# Mutating a helical minibinder against ScpB

The surface this binder covers on ScpB, an SMC-Scp complex subunit from Candidatus Falkowbacteria, is built from helices and the loops between them. It is rich in leucine, with a few aromatic rings and a scattering of charged side chains, most of them acidic.

Target sequence: MSQLSSQLEALLLVANKPVSLKELSAAAGVKTAEAEAVLKEMAADYESSERGFRLVAAASNYQLVSAGEHSGLVKDFLKSEVSGELSQPSLEALTIIAYRGPVSKAELERIRGVNCSLIIRNLLLRGLIEEIFDKQKNENYYQVTLDFVRFLGLGSVNELPDYERLHQPEALDVLLAEEEKSC

Starting binder, 72 residues: MKEEKNYKKKESFLKKLMKLYDKFNDSRKNKSPLQLQIIRFLFKLLFKVDLRELKKYFSAEEVEEFIKEFLK

Predicted structure:
């Protein structure tokens, strides 16, 4: 494994999402042609060595994914991780996002008083929330998906029970604090 | 006059609750345990938010029965 291939693998691993050839080459400090050649060699090596993962490319974006022959195993594992009931903290976070969304991670954490990284990841994986990018603030925000709204029998998030009042600052925060006390 | 306005508020509030209850009951037949958990949590919050309003029009026993119906 070359120094460059090791660097590219590390970048792809920590990104955990598609990364452009331009970004990869810039981060590694090499020309795009050199990075592309190494990425192609890495993809071939992962397949011929029967690794549990593969390097896939689409429209000059690259991503590490699980090997296709293990798709059933991976699907079953992930279903057991994200199936079942939500924890109380996850329900509270979901409710904040539903009524106050779009909200940033920082705002969600401010309201909840705790780190929400794992909760957000879980809600994203379940398809209950989605991430949107605010170009002006250069920041990601979260809101509930259309699928979430539809299973409540609603046409939009504005139709949530008591939305107008609970959408206001602090109204929901007080209600959630009372829920903790009455448990 | 004031009593007439209170009756109109009670009727509007009750209609909203009955609509929401009907949607909950209708969708409950075809909902996963996760969906039911989320719906019940939202209903629990709604009733806490509206407890003062419920108590204006219903006895404590009626409110308790209504909460039991939604929280089961």
């Amino acid at each position: 494994m070359s120094q460059l291939s090791s660097q590219l693998e590390a970048l792809l691993l920590v990104a955990n999402k598609p990364v452009s050839l331009k970004e990869l080459s810039a981060a590694a400090g090499v020309k795009t042609a050199e990075a592309e050649a190494v990425l192609k060699e890495m993809a071939a090596d992962y397949e011929s060595s029967e690794r549990g993962f593969r390097l896939v490319a689409a429209a000059s974006n690259y991503q590490l994914v699980s090997a296709g022959e293990h798709s059933g195993l991976v699907k079953d594992f992930l279903k057991s991780e994200v199936s079942g009931e939500l924890s109380q903290p996850s329900l509270e976070a979901l409710t904040i996002i539903a009524y106050r969304g779009p909200v940033s991670k920082a705002e969600l954490e401010r309201i909840r008083g705790v780190n929400c990284s794992l909760i957000i990841r879980n809600l994203l994986l379940r398809g209950l929330i989605e991430e949107i990018f605010d170009k002006q603030k250069n920041e990601n925000y979260y809101q509930v998906t259309l699928d979430f709204v539809r299973f409540l029998g609603l046409g939009s998030v504005n139709e949530l029970p008591d939305y107008e009042r609970l959408h206001q600052p602090e109204a929901l925060d007080v209600l959630l604090a009372e829920e903790e006390k009455s448990c | 006059m004031k009593e007439e306005k209170n009756y109109k508020k009670k009727e509007s509030f009750l209609k909203k609750l009955m609509k929401l209850y009907d949607k909950f009951n209708d969708s409950r037949k075809n909902k996963s345990p996760l969906q039911l958990q989320i719906i019940r949590f939202l209903f629990k919050l709604l009733f806490k938010v509206d407890l003062r309003e419920l108590k204006k029009y219903f006895s404590a026993e009626e409110v308790e029965e209504f909460i039991k119906e939604f929280l089961k």

All structures and outcomes here are computed, so any verdict on binding describes a predicted interface that no experiment has tested. Each variant is made from the best design so far, called the reference, and compared with it.

## Variant 1: L34M+I38L

L34M+I38L, a pair of conservative hydrophobic swaps in binder helix 2, comes out behind in the prediction. Neither the starting design nor the variant is placed reliably on the target, so contacts cannot explain the loss. Both mutations are dropped.

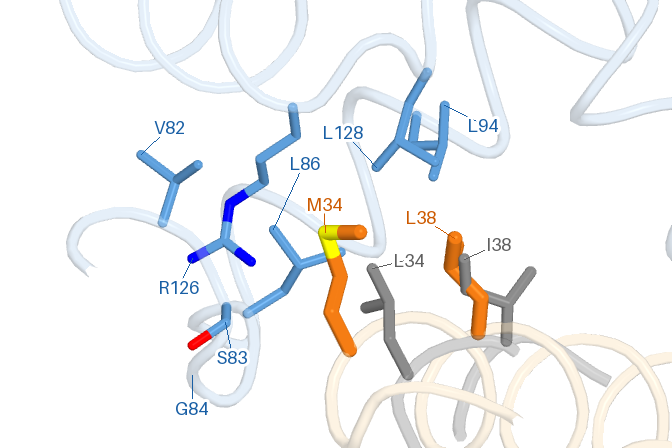
L34M+I38L with target residues including L86, L94, R126 and L128, showing old side chains in gray, new ones in orange and the target's in blue. Each close-up shows one of several predicted models, with close polar atoms joined by dashes; the description keeps to bonds found in a majority of the models.

## Variant 2: K44R

With K44R in helix 2, the prediction is about level. Arginine keeps the positive charge of lysine, and the binder's position remains uncertain. The starting design stays the reference.

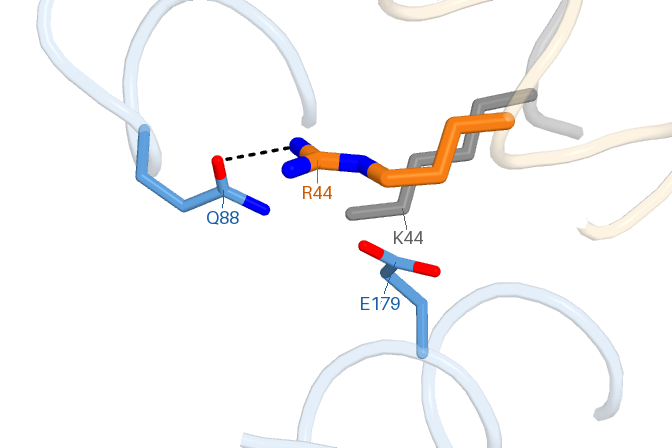
K44R with target Q88 and E179.

## Variant 3: L20Y+L46H

L20Y+L46H makes little difference to the prediction. A leucine in each of helices 1 and 2 becomes a more polar ring, but there is still no dependable binding mode to interpret. Neither mutation is kept.

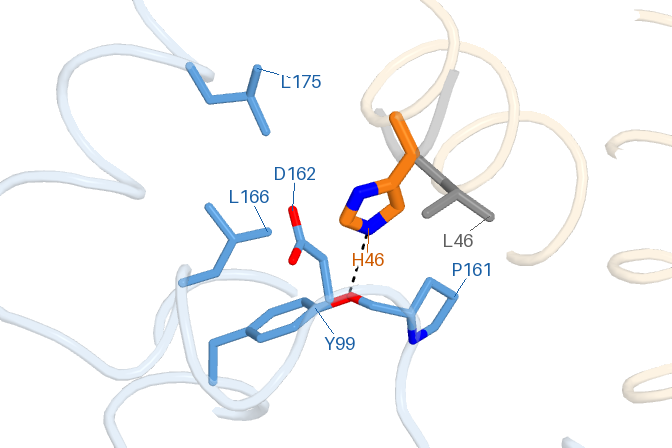
L46H with target Y99, P161, D162, L166 and L175.

## Variant 4: F41P+L42Q

The prediction puts F41P+L42Q behind the reference, and the pair is discarded. With docking still unresolved, only general chemistry suggests a reason: proline tends to break a helix, and together the mutations strip two large hydrophobic side chains from helix 2.

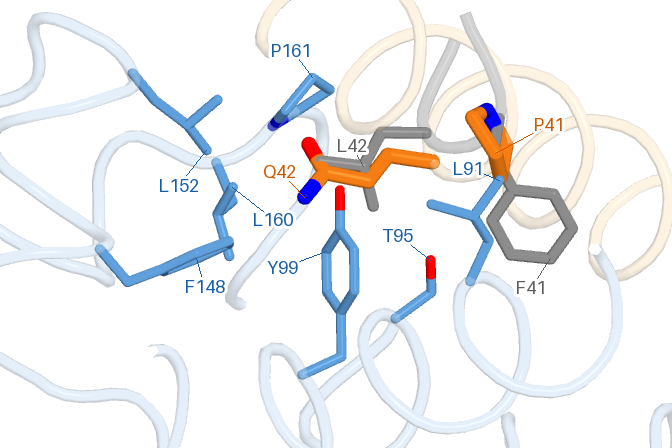
F41P+L42Q with target residues including L91, T95, Y99 and P161.

## Variant 5: V49A

V49A comes out ahead in the prediction and becomes the reference. The binder now takes a well-defined position, with its A49, in helix 2, resting against target L175.

Alanine is smaller than the β-branched valine and better suited to a helix. It may steady helix 2 or let it lie closer to the target, though there are no trustworthy valine contacts for comparison.

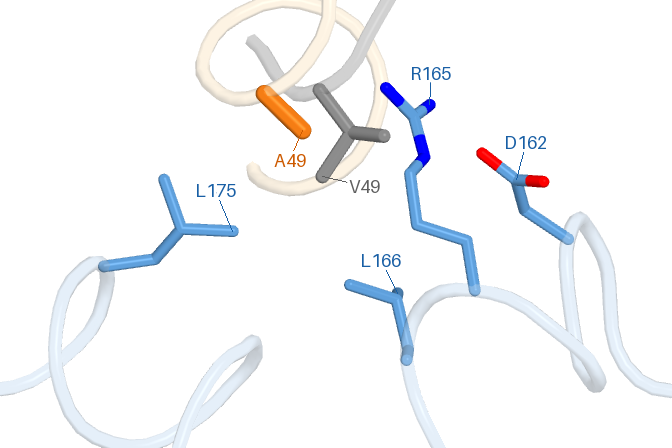
V49A with target D162, R165, L166 and L175.

## Variant 6: E4P+Y7E

E4P+Y7E finishes about even with the reference and is not adopted. Both positions lie early in helix 1 and make no consistent contact with the target before or after. That probably explains why such drastic substitutions are tolerated.

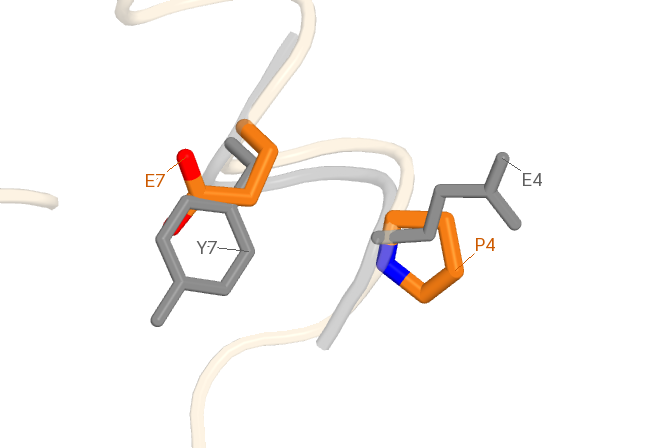
E4P+Y7E, with the old binder laid onto the new pose and no target residue near enough to draw.

## Variant 7: Q37N+L46A

Shortening two helix 2 side chains with Q37N+L46A moves the design ahead in the prediction. Binder N37 does what the glutamine did, touching target E85, L86 and L91 and hydrogen bonding to the L86 backbone. Binder L46 met target P161 and D162, whereas A46 meets only P161.

Elsewhere, binder K23 gains a hydrogen bond to the backbone of target E159, binder L34 reaches target E85, and binder F41 reaches target L176, while binder I38 leaves target F148. Less bulk may let the binder resettle, but this variant cannot separate the two mutations. Both are carried forward.

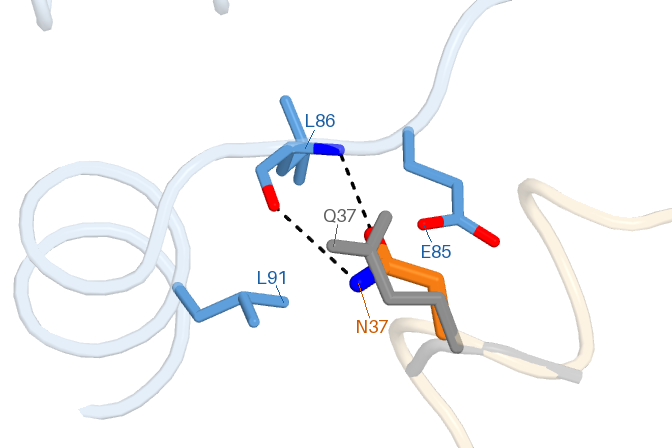
Q37N with target E85, L86 and L91.

## Variant 8: Q35Y+L42I

Q35Y+L42I, both in helix 2, falls behind in the prediction. Binder Q35 lies against target F151 and hydrogen bonds to its backbone; tyrosine keeps the packing and adds target L128, but gives up the bond. At binder position 42, isoleucine trades target T95 for Y99 and retains P161.

Binder L34 and I38 both lose target F151, and L34 also loses target E85, although I38 picks up target L128 and F148. A looser fit around F151 is a plausible cause, and either mutation could contribute. The reference is unchanged.

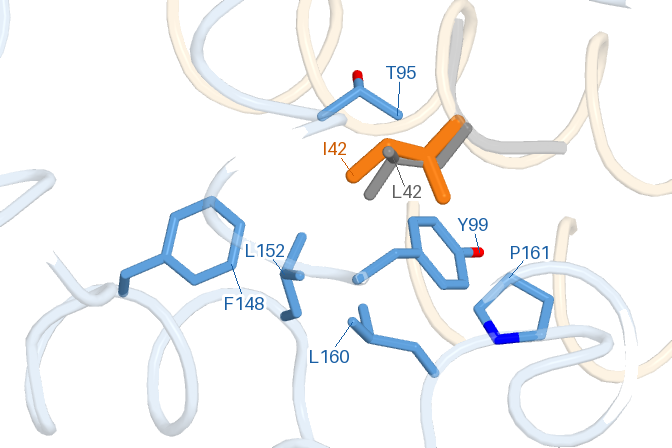
L42I with target residues including T95, Y99 and P161.

## Variant 9: K23Q+D50E

K23Q+D50E comes out ahead in the prediction, and both mutations enter the reference. In helix 2, binder E50 keeps the aspartate's salt bridge to target R165 and now also packs against R165 and D162, though it remains near the like charge of D162. In helix 1, binder Q23 loses the lysine's hydrogen bond to the backbone of target E159. A backbone hydrogen bond from binder A49 to target R165 also disappears.

The longer reach of glutamate may outweigh these losses, but neither mutation is tested alone.

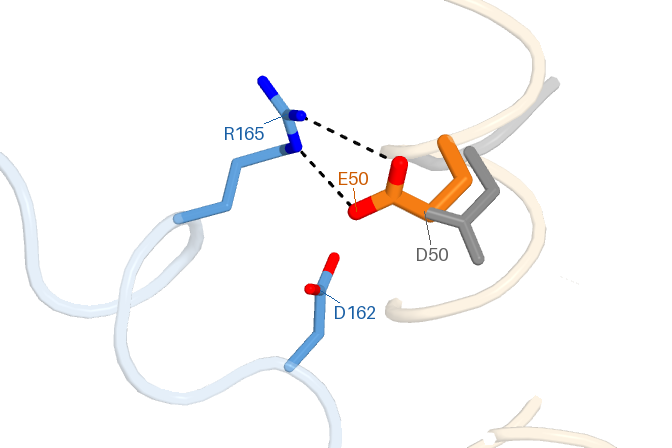
D50E with target D162 and R165.

## Variant 10: Q35F+A49H

Q35F+A49H lands far behind in the prediction, and neither helix 2 mutation is kept. Binder F35 touches target F151 and L152 but cannot make the glutamine's hydrogen bond. Binder A49 sits against target R165 in the reference, whereas H49 finds no lasting contact.

Other contacts shift too: binder L34 loses target E85 and binder I38 loses target L152, while binder F24 gains target L154 and P161. The missing bond, a ring too large for the alanine's place, or both could account for the drop.

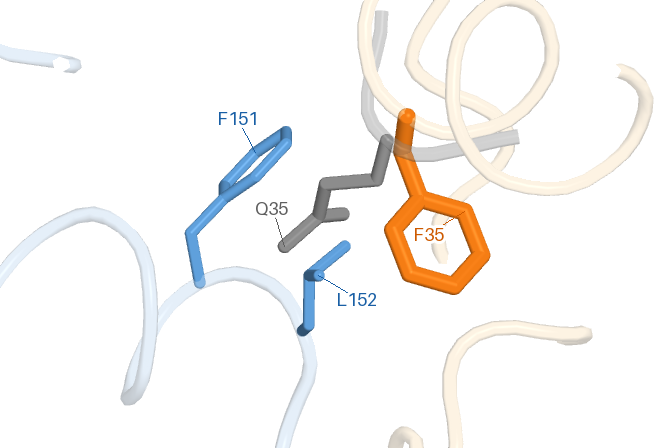
Q35F with target F151 and L152.

## Variant 11: S27M+L45M

The prediction places S27M+L45M ahead, making it the new reference. Binder S27 in helix 1 has no stable contact, but methionine reaches target L154. In helix 2, binder L45 touches target T95, L176 and E179, while M45 touches target L172 and E179.

Binder Q23 now hydrogen bonds to the backbone of target E159 and meets P161, and binder F41 moves from target L176 to T95. Long, flexible hydrophobic side chains seem to suit these target leucines, and helix 1 becomes more involved. Each methionine's share of the gain is unknown.

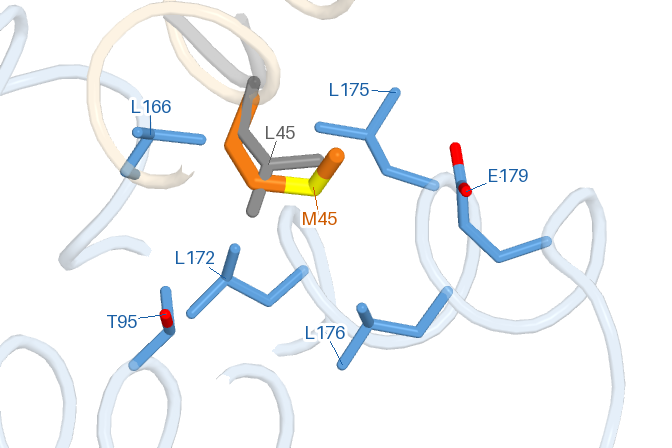
L45M with target residues including T95, L172, L176 and E179.

## Variant 12: I39H

I39H comes out behind in the prediction and is dropped. Either side chain at this helix 2 position touches target L152, and the only lost contact is between binder Q23 and target P161. A polar imidazole is probably a poorer partner for leucine than isoleucine is.

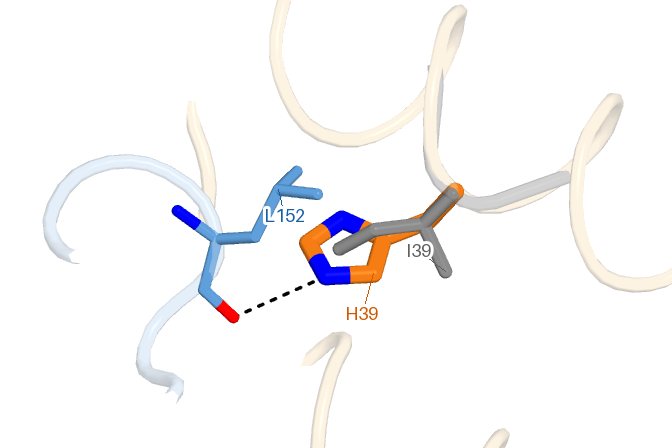
I39H with target L152.

## Variant 13: N37Q

N37Q, which restores the starting residue, runs about level in the prediction, so N37 stays. Both amides hydrogen bond to the backbone of target L86 and touch E85 and L91. Glutamine adds packing against L86, while binder F41 regains target L176 and binder L34 loses target E85.

Amide length appears to matter little here. This hints that L46A drove the gain in variant 7, although the surrounding sequence has since changed.

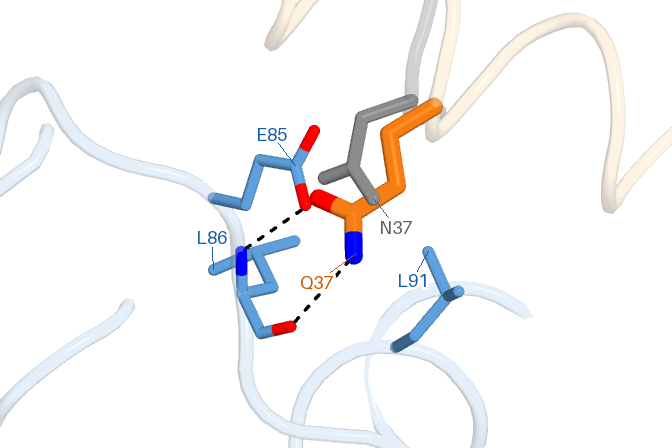
N37Q with target E85, L86 and L91.

## Variant 14: L42F+K48L

L42F+K48L, in helix 2, ends up neither ahead nor behind in the prediction and is not kept. Binder L42 touches target T95 and P161, whereas F42 spreads across target T95, A98, Y99, F148, L152 and L160. Binder L48 stays against target E179 but forfeits the lysine's salt bridge, and binder I38 loses target F151.

Broader packing may be offsetting the lost charge pair, or both mutations may be nearly neutral.

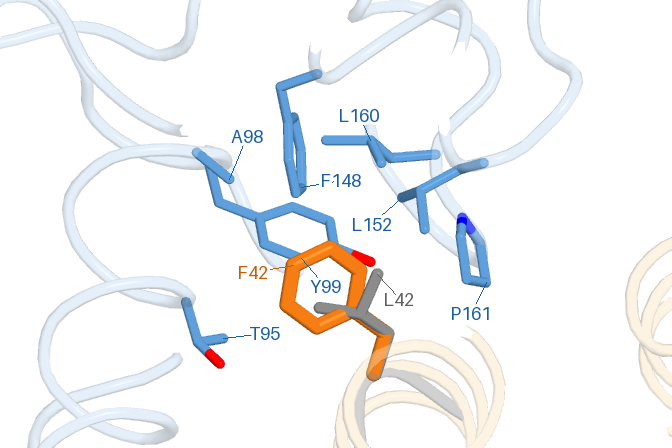
L42F with target residues including T95, A98, Y99, F148 and L160.

## Variant 15: I39Y

With I39Y, the design falls behind in the prediction, and isoleucine is retained. Binder Y39 still lies against target L152 and even adds a hydrogen bond to its backbone. As with I39H, however, binder Q23 loses target P161. A ring at position 39 may nudge helix 1 out of place, at a cost the new bond does not repay.

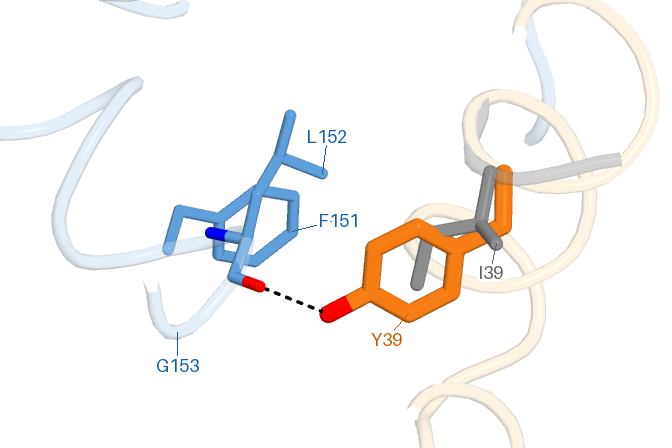
I39Y with target F151, L152 and G153.

## The resulting design

The best design is variant 11, which carries K23Q+S27M+Q37N+L45M+L46A+V49A+D50E. It comes out far ahead of the start in the prediction, with a confidently modelled interface.

Final sequence: MKEEKNYKKKESFLKKLMKLYDQFNDMRKNKSPLQLNIIRFLFKMAFKAELRELKKYFSAEEVEEFIKEFLK

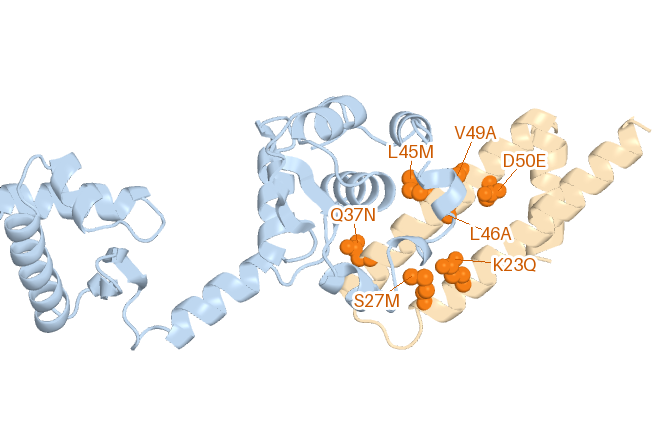
The final complex, with the target pale blue, the binder pale orange and side chains that differ from the start as orange spheres.

## What ScpB wants from a binder

The predictions favor a hydrophobic face on helix 2. Binder L34, I38, I39, F41 and L42 cover target L86, L91, L94, T95, F148, F151 and L152, and binder F43 meets target P161. Alanine is favored at binder position 49 and, less directly, at 46. Methionines at binder positions 27 and 45, favored as a pair, extend the packing to target L154 and L172.

Around this core, the favored design uses amides to bond to the target backbone: binder Q23 to E159, Q35 to F151 and N37 to L86, with glutamine about equal at 37. Salt bridges join binder K16 to target D162, binder K44 and K48 to target E179, binder R52 to target E178, and binder E50 and E53 to target R165.

The predictions disfavor histidine or tyrosine at binder position 39. Aromatic rings at 35, histidine at 49, proline at 41 and glutamine or isoleucine at 42 also warrant caution, although each is seen only alongside another mutation. Extra contacts alone do not ensure better predicted binding, especially when they displace existing ones.